# Substitutions in a minibinder against Staphylococcal accessory regulator U

Target, Staphylococcal accessory regulator U: MQIRIGRFISILYRKNQIFLSSVLKPLGLSASEYPILLVLYDDDGLTQEDLTSRLHLDKSAVARAIHSLEEKGFIHKEKDAADQRCNRISLMPPSLEVRPCIMEALDQWNEILMSGMNAEERDAAYQVLIRMTDNVKRR

Starting binder, 63 residues: SEEEERERKRRQLKFLRRVYPFVQKRLRREESSGDGSEKKIAMFKERLAALEADMKKLEKELQ

This is the structural model for those sequences.
């Protein structure tokens, strides 16, 4: 009997989007915007193309989210000194200030997902998900 | 369960209490800016009022 997990991935994605949209709304952020900030928290000053590649998202969706974040004052976009066709994206003070709220929202979701799991189960889930994401990134 | 529901409300209230000063700081920054937008200022004030109402409602429900 073959195990198929795609249905569960779809349910988890939809529920993730619903939860985060609700908790991020009073911050002025959408579920499509916060992942850009997460990448920049680790690696500020990336190009728009770097962000698109790291997020594995549609290029136009990333561009729209970047535009929206810039309009809201969360990021600054400027032409790359080395290549005027490229834009570099950097965090503005509101993004740094909102980071603890975003992290708390992510922690709340994580506790919902892992409710009732012991430490061994939590580690196993983490390791399996990392391997699954690595498998699809190579394609 | 009733206890799970109260715990959910406590977490939500704690979260909103953290969000409020963030929005308040954004309002102050916009008000002191030379390029301050009347539209943005009104939006932040509306968000603060909504947050106040939500927190007050949760505080009453948790009494």
């Amino acid at each position: 009997m073959q195990i198929r997990i795609g249905r569960f991935i779809s349910i988890l994605y939809r529920k993730n989007q619903i939860f985060l949209s609700s908790v991020l709304k009073p911050l002025g952020l959408s579920a499509s915007e916060y992942p850009i900030l997460l990448v920049l928290y680790d690696d500020d000053g990336l190009t728009q193309e770097d962000l698109t590649s790291r997020l594995h998202l549609d290029k136009s969706a990333v561009a729209r989210a970047i535009h929206s974040l810039e309009e809201k004052g969360f990021i600054h976009k400027e032409k790359d000194a080395a290549d005027q066709r490229c834009n570099r994206i950097s965090l503005m003070p509101p993004s740094l200030e909102v980071r603890p709220c975003i992290m708390e929202a992510l922690d709340q979701w994580n506790e919902i997902l892992m409710s009732g799991m012991n430490a061994e189960e939590r580690d196993a889930a983490y390791q399996v998900l990392i391997r699954m994401t690595d498998n699809v990134k190579r394609r | 369960s009733e206890e799970e529901e109260r715990e959910r409300k406590r977490r939500q209230l704690k979260f909103l209490r953290r969000v409020y000063p963030f929005v308040q700081k954004r309002l102050r920054r916009e008000e002191s800016s030379g390029d301050g937008s009347e539209k943005k200022i009104a939006m932040f004030k509306e968000r603060l009022a909504a947050l106040e109402a939500d927190m007050k409602k949760l505080e009453k429900e948790l009494q």

The target's site is mostly helical. Its nonpolar residues include Val23, Pro26, Leu27, Phe74, Pro94, Val98 and Cys101, and its charged ones include Lys72, Glu97 and Glu104. All structures and outcomes here are computed predictions, untested by experiment. Each step alters the incumbent, the best design so far, and is compared with it.

## Phenylalanine 22 to aspartate, valine 23 to serine

Binder Phe22 lies against target Leu27, Phe74, Pro94, Glu97 and Val98, while binder Val23 grazes target Pro26. What happens with aspartate and serine in their places?

Predicted binding is greatly reduced, and the model finds no reliable pose. Putting a charge into a largely nonpolar patch is a likely cause, though the two substitutions are not separated.

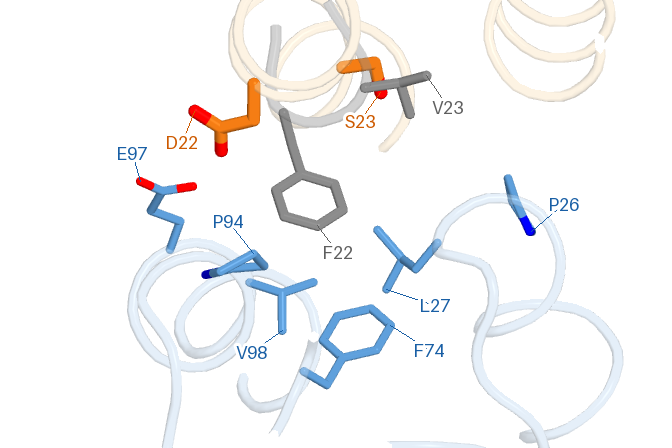
Asp22 and Ser23 overlaid on the incumbent's pose near target Pro26, Leu27 and Phe74, with old side chains gray, new ones orange and target residues blue. Each close-up shows one of several predicted models, with close polar atoms joined by dashes; only those that persist from model to model count as bonds in the text.

## Arginine 26 to glutamate

Binder Arg26 hydrogen-bonds to the target's Lys72 backbone and rests on its Pro94. How does glutamate fare?

The predicted effect is negative, and the pose becomes uncertain. Glutamate cannot donate that hydrogen bond and may be repelled by target Glu97.

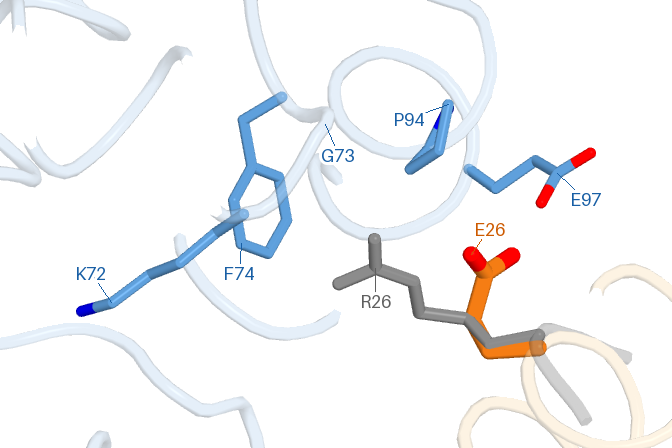
Arginine 26 to glutamate, beside target Lys72, Pro94 and Glu97.

## Arginine 18 to asparagine, lysine 25 to glutamate, lysine 40 to glutamine

Binder Arg18 touches target Cys101 and forms a salt bridge with Glu104. Binder Lys25 pairs with target Glu97, and binder Lys40 brushes target Glu71. What follows from replacing all three?

The variant is far less likely to bind, by the model, and has no dependable pose. Removing positive partners for two target glutamates, while adding a negative charge, probably contributes.

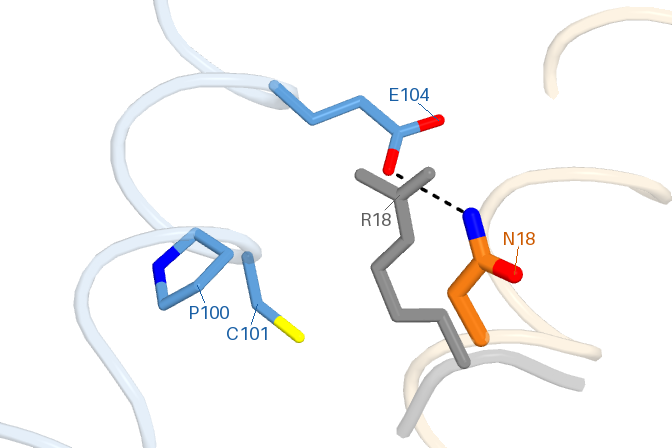
Arginine 18 to asparagine, near target Cys101 and Glu104.

## Arginine 18 to lysine

What if binder Arg18, in contact with target Cys101 and Glu104, becomes lysine?

Predicted binding is essentially unchanged, and the incumbent stays. Lys18 keeps the salt bridge but loses the Cys101 contact, suggesting that charge matters more than packing here.

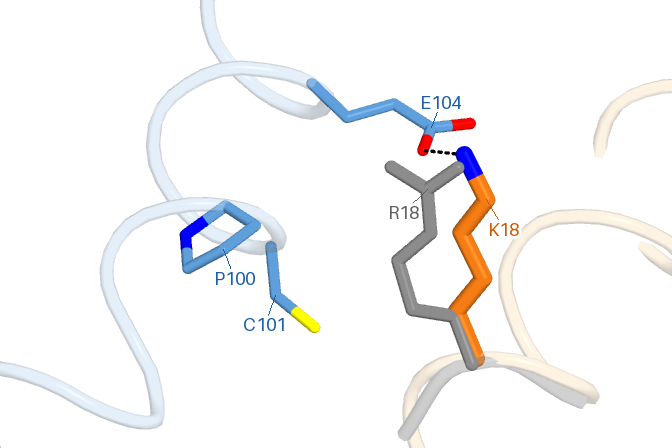
Arginine 18 to lysine, near target Cys101 and Glu104.

## Arginine 26 to tryptophan

Binder Arg26 reaches the target's Lys72 backbone and Pro94. What does tryptophan do there?

Predicted binding is improved, and Trp26 joins the incumbent. It lies against target Phe74, Pro94 and Val98 and hydrogen-bonds to Glu97, so a broad ring system with a hydrogen-bond donor seems to suit this patch.

The pose also shifts. Binder Phe15 trades target Glu104 for Pro26 and Leu27, binder Leu16 gains target Pro26, and binder Phe22 leaves target Leu27 and Phe74.

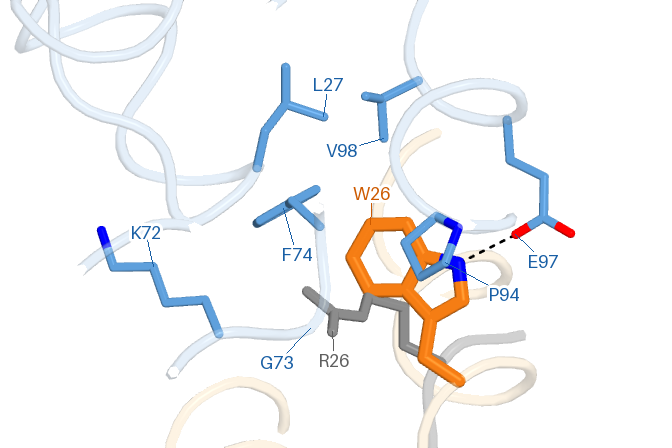
Arginine 26 to tryptophan, among target Phe74, Pro94, Glu97 and Val98.

## Arginine 18 to methionine

Binder Arg18 still touches target Cys101 and pairs with Glu104. How does uncharged methionine compare?

The predicted effect is negative. Met18 touches both residues but cannot form the salt bridge, the likely cost. Other contacts rearrange, and a new bridge from binder Arg11 to target Glu111 apparently fails to compensate.

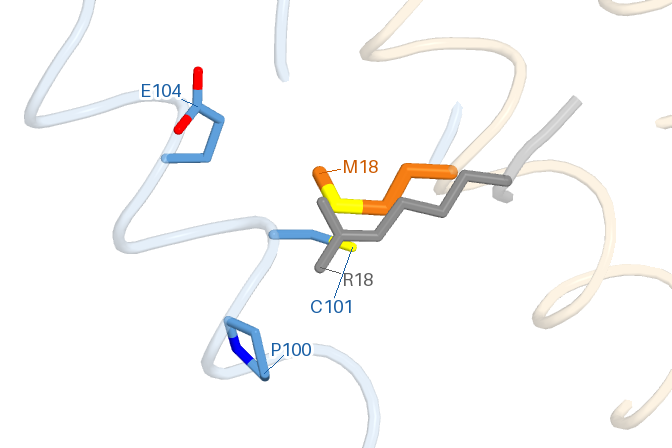
Arginine 18 to methionine, near target Cys101 and Glu104.

## Tryptophan 26 to tyrosine

Binder Trp26 contacts target Phe74, Pro94, Glu97 and Val98. What comes of using tyrosine, another aromatic residue?

Predicted binding falls sharply, with no trustworthy pose. Tyrosine's smaller ring and differently placed donor may be unable to reproduce tryptophan's fit.

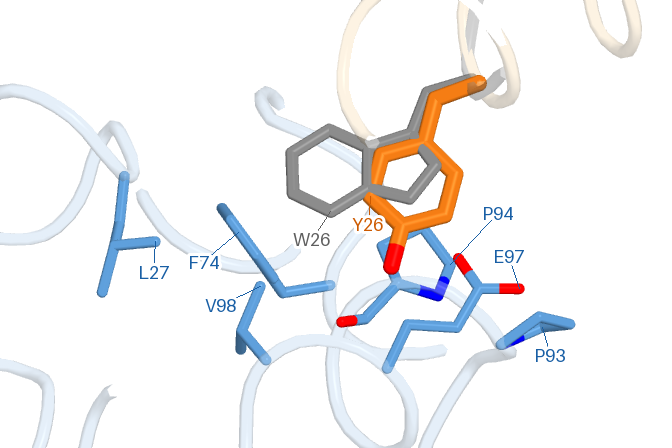
Tryptophan 26 to tyrosine, overlaid on the incumbent's pose by target Phe74, Pro94 and Glu97.

## Leucine 51 to proline

Leu51, in the binder's second helix, leans on target Pro26. What is the effect of proline?

The predicted effect is strongly negative, and the binder cannot be placed with confidence. Proline lacks the backbone amide hydrogen that a helix relies on, so it may distort the helix as well as remove a contact.

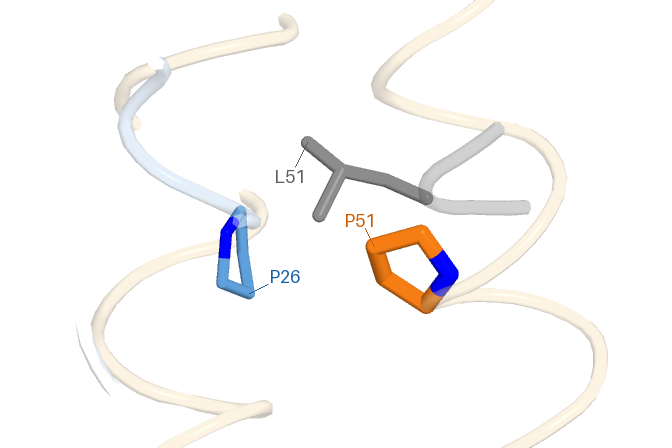
Leucine 51 to proline, beside target Pro26.

## Phenylalanine 22 to asparagine

Binder Phe22 now rests on target Glu97 and Cys101. How does asparagine perform?

By the model, binding is much less likely, and no clear pose emerges. A small polar amide probably cannot cover the surface that the ring does.

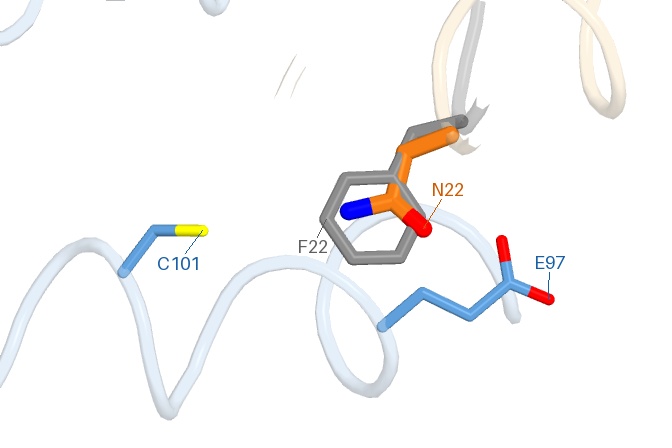
Phenylalanine 22 to asparagine, by target Glu97 and Cys101.

## Valine 19 to leucine, tryptophan 26 to arginine, methionine 43 to tyrosine

Binder Val19 touches target Pro26 and Leu27, binder Trp26 the patch around target Pro94, and binder Met43 target Lys72. What happens when all three change?

Predicted binding is greatly reduced, leaving the pose unresolved. Reverting position 26 may surrender the earlier gain, and larger residues at 19 and 43 may crowd the interface, but their separate effects are unknown.

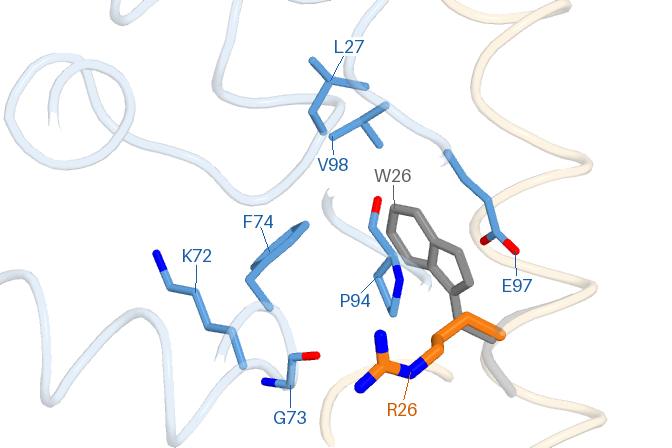
Tryptophan 26 to arginine, overlaid on the incumbent's pose near target Lys72, Phe74 and Pro94.

## Phenylalanine 15 to arginine

Binder Phe15 sits against target Pro26, Leu27 and Cys101. What does arginine bring?

Predicted binding is reduced. Arg15 packs only against target Val23, and its charged tip is presumably a poor match for this nonpolar surface.

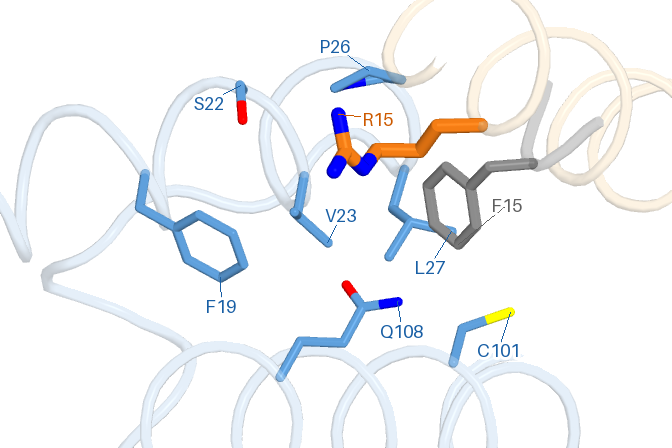
Phenylalanine 15 to arginine, among target Val23, Pro26, Leu27 and Cys101.

## Glutamine 12 to phenylalanine, phenylalanine 15 to tyrosine

Binder Gln12 skims target Ser22 and Pro26, while binder Phe15 covers target Pro26, Leu27 and Cys101. How do phenylalanine and tyrosine fare in their places?

The predicted effect is positive, and both are carried forward. Phe12 meets target Pro26, while Tyr15 touches target Val23 and Pro26 and hydrogen-bonds to the Val23 backbone. The added nonpolar surface, the new hydrogen bond or both could be responsible.

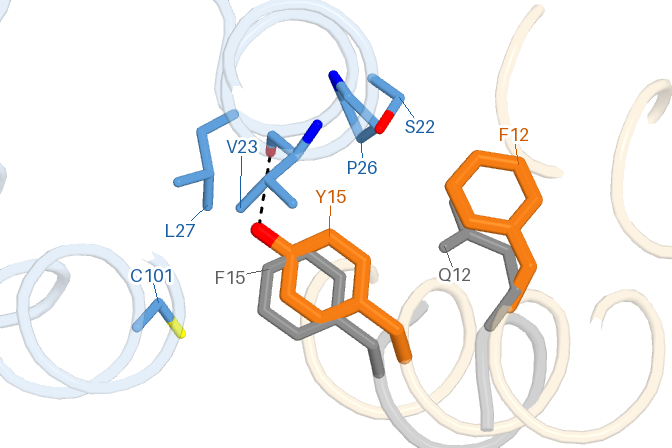
Glutamine 12 to phenylalanine and phenylalanine 15 to tyrosine, near target Val23 and Pro26.

## Phenylalanine 22 to tyrosine, lysine 40 to glutamate

Binder Phe22 contacts target Glu97 and Cys101, and binder Lys40 lightly meets target Glu70, Glu71 and Gly73. What do an added hydroxyl and a reversed charge do?

Predicted binding drops steeply, and no pose is convincing. The hydroxyl may be hard to bury, or Glu40 may repel the target's glutamates.

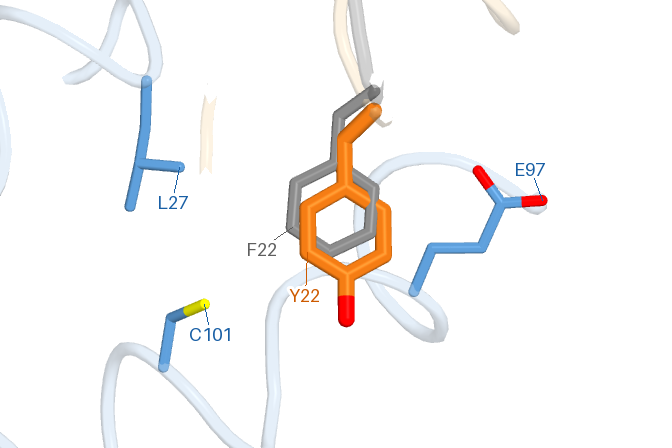
Phenylalanine 22 to tyrosine, by target Leu27, Glu97 and Cys101.

## Arginine 18 to methionine, alongside Phe12 and Tyr15

Binder Arg18 retains its contacts with target Cys101 and Glu104. How does methionine behave in this incumbent?

The predicted effect is strongly negative. Met18 again touches both without a salt bridge, and binder Arg11 again pairs with target Glu111. Binder Phe12 and Tyr15 also lose target Pro26, and binder Met43 loses target Lys72, which may explain the larger penalty despite some new packing elsewhere.

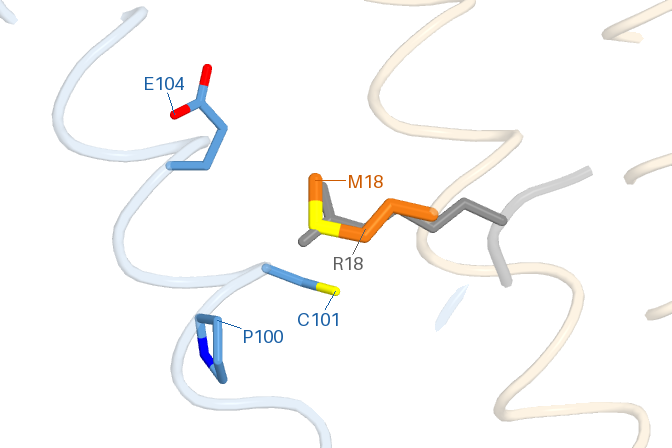
Arginine 18 to methionine, beside target Pro100, Cys101 and Glu104.

## Leucine 16 to isoleucine, arginine 18 to glutamate, phenylalanine 22 to tyrosine

Binder Leu16 touches target Pro26, binder Arg18 target Cys101 and Glu104, and binder Phe22 target Glu97 and Cys101. What results from these three substitutions?

The variant is far less likely to bind, by the model. In a shifted pose, Ile16 keeps target Pro26, Tyr22 meets target Glu97 and Val98, and binder Tyr15 loses its hydrogen bond. Glu18 lies close to target Glu104, making repulsion a plausible contributor.

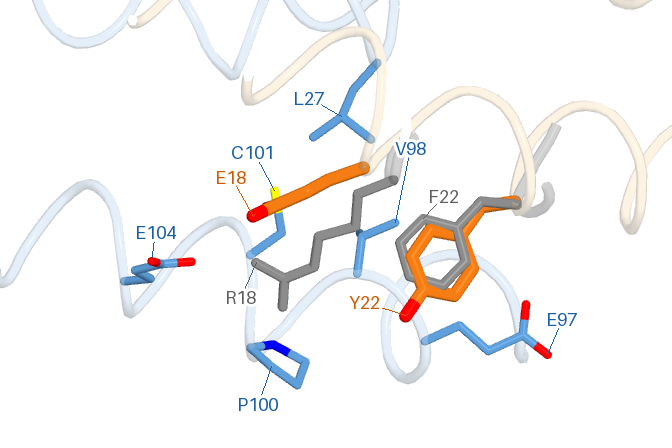
Arginine 18 to glutamate and phenylalanine 22 to tyrosine, near target Glu97, Val98 and Glu104.

## Valine 19 to phenylalanine, methionine 43 to tyrosine

Binder Val19 rests on target Pro26 and Leu27, and binder Met43 on target Lys72. What if both become aromatic?

Predicted binding is much reduced, with no well-defined pose. Crowding is plausible, but both steps that enlarge Val19 also introduce Tyr43, so either position could be responsible.

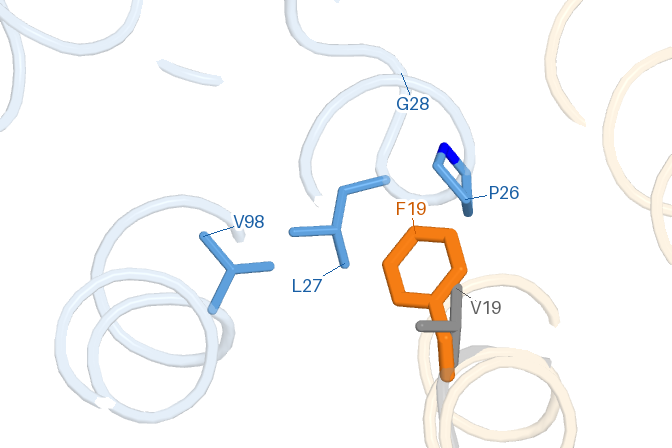
Valine 19 to phenylalanine, overlaid on the incumbent's pose by target Pro26 and Leu27.

## Proline 21 to alanine, tryptophan 26 to arginine, arginine 47 to threonine

Binder Pro21 has no consistent target contact, binder Trp26 covers the patch around target Pro94, and binder Arg47 hydrogen-bonds to the target's Lys25 backbone. How does this combination fare?

Predicted binding is improved, and all three substitutions enter the incumbent. Ala21 still lacks a steady contact, Arg26 regains the target's Lys72 backbone and Pro94, and Thr47 rests on target Pro26. As the pose shifts, binder Arg11 reaches target Glu104 and Gln108, and binder Tyr15 gains Glu104, while binder residues 12, 15 and 16 leave target Pro26.

Removing proline may steady the first helix, but no variant isolates that change. Arg26 cannot be given the credit, since tryptophan outranks it in the earlier single substitution.

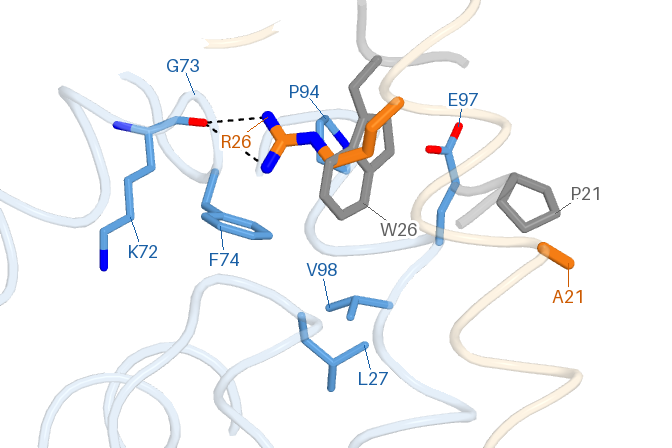
Tryptophan 26 to arginine and proline 21 to alanine, with target Lys72, Phe74 and Pro94.

## Tyrosine 15 to valine, phenylalanine 22 to valine, leucine 51 to tryptophan

Binder Tyr15 now spans target Val23, Cys101, Glu104 and Ala105. Binder Phe22 is back among target Leu27, Phe74, Pro94, Glu97 and Val98, and binder Leu51 touches target Pro26. What follows from shrinking the first two and enlarging the third?

The predicted effect is strongly negative, and the pose is in doubt. Valines probably leave both aromatic sites underfilled, while tryptophan may crowd its neighbours.

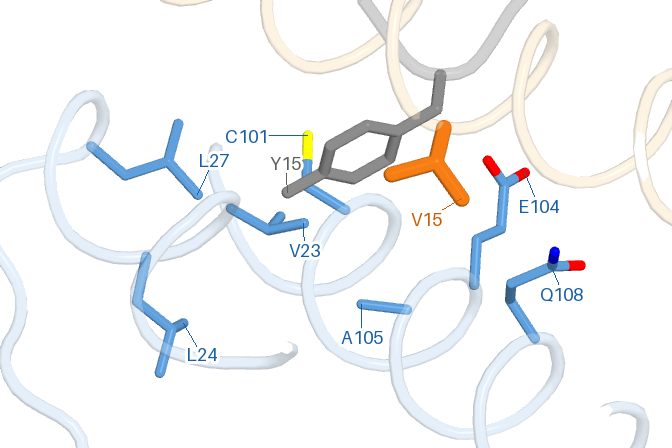
Tyrosine 15 to valine, among target Val23, Cys101, Glu104 and Ala105.

## Arginine 18 to proline, phenylalanine 22 to lysine

Binder Arg18 now only grazes target Pro100, Cys101 and Glu104, while binder Phe22 occupies the patch around target Leu27 and Val98. What do proline and lysine do?

By the model, binding becomes far less likely, with no credible pose. Proline may kink the first helix, and lysine would bring charge into mostly nonpolar surroundings.

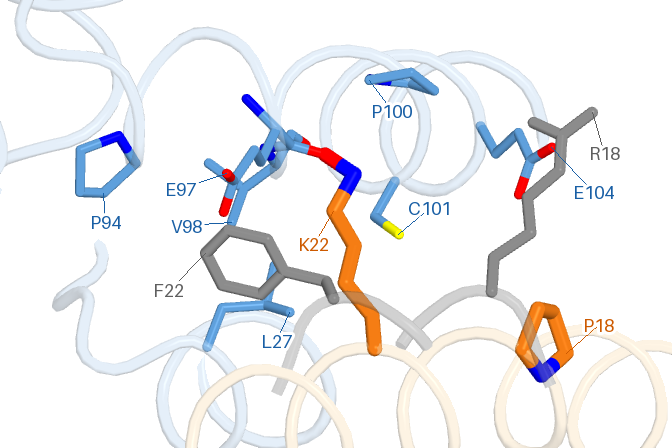
Arginine 18 to proline and phenylalanine 22 to lysine, near target Leu27, Val98 and Cys101.

## The resulting design and the target's preferences

The best design overall comes from the step that introduces Ala21, and it is predicted to be far more likely to bind than the start. It carries Phe12, Tyr15, Ala21 and Thr47, with position 26 back to arginine.

Its sequence: SEEEERERKRRFLKYLRRVYAFVQKRLRREESSGDGSEKKIAMFKETLAALEADMKKLEKELQ

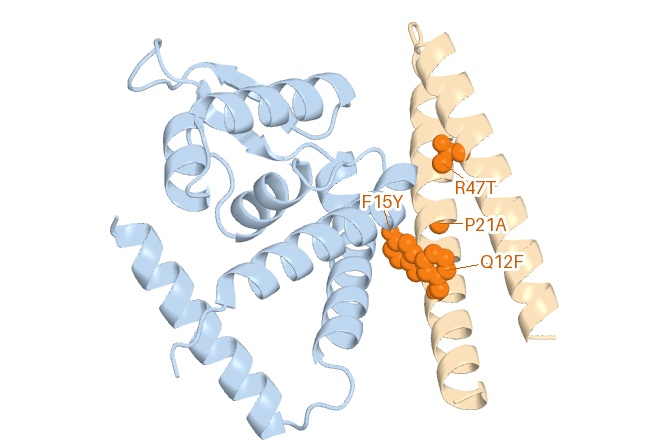
The final complex, with the target pale blue, the binder pale orange and side chains that differ from the start as orange spheres.

The predictions favor a nonpolar core along the binder's first helix. It has phenylalanine at 22 against target Leu27, Phe74 and Val98, valine at 19 on target Pro26 and Leu27, and aromatics at 12 and 15 by target Val23, with Tyr15 adding a hydrogen bond. From the second helix, uncharged Thr47 and Leu51 cover target Pro26.

Around that core, they favor positive side chains: binder Lys25 and Arg29 for target Glu97, and a partner for target Glu104, supplied by binder position 18 or, in the final pose, Arg11. Binder position 26 accommodates arginine or tryptophan, depending on context.

The model disfavors replacing binder Phe22, and it penalizes arginine at 15, methionine at 18, glutamate or tyrosine at 26, and proline within a helix. Acidic residues at 18, 25 or 40 and larger residues at 19 and 43 also look unfavorable, though that evidence comes only from combined substitutions.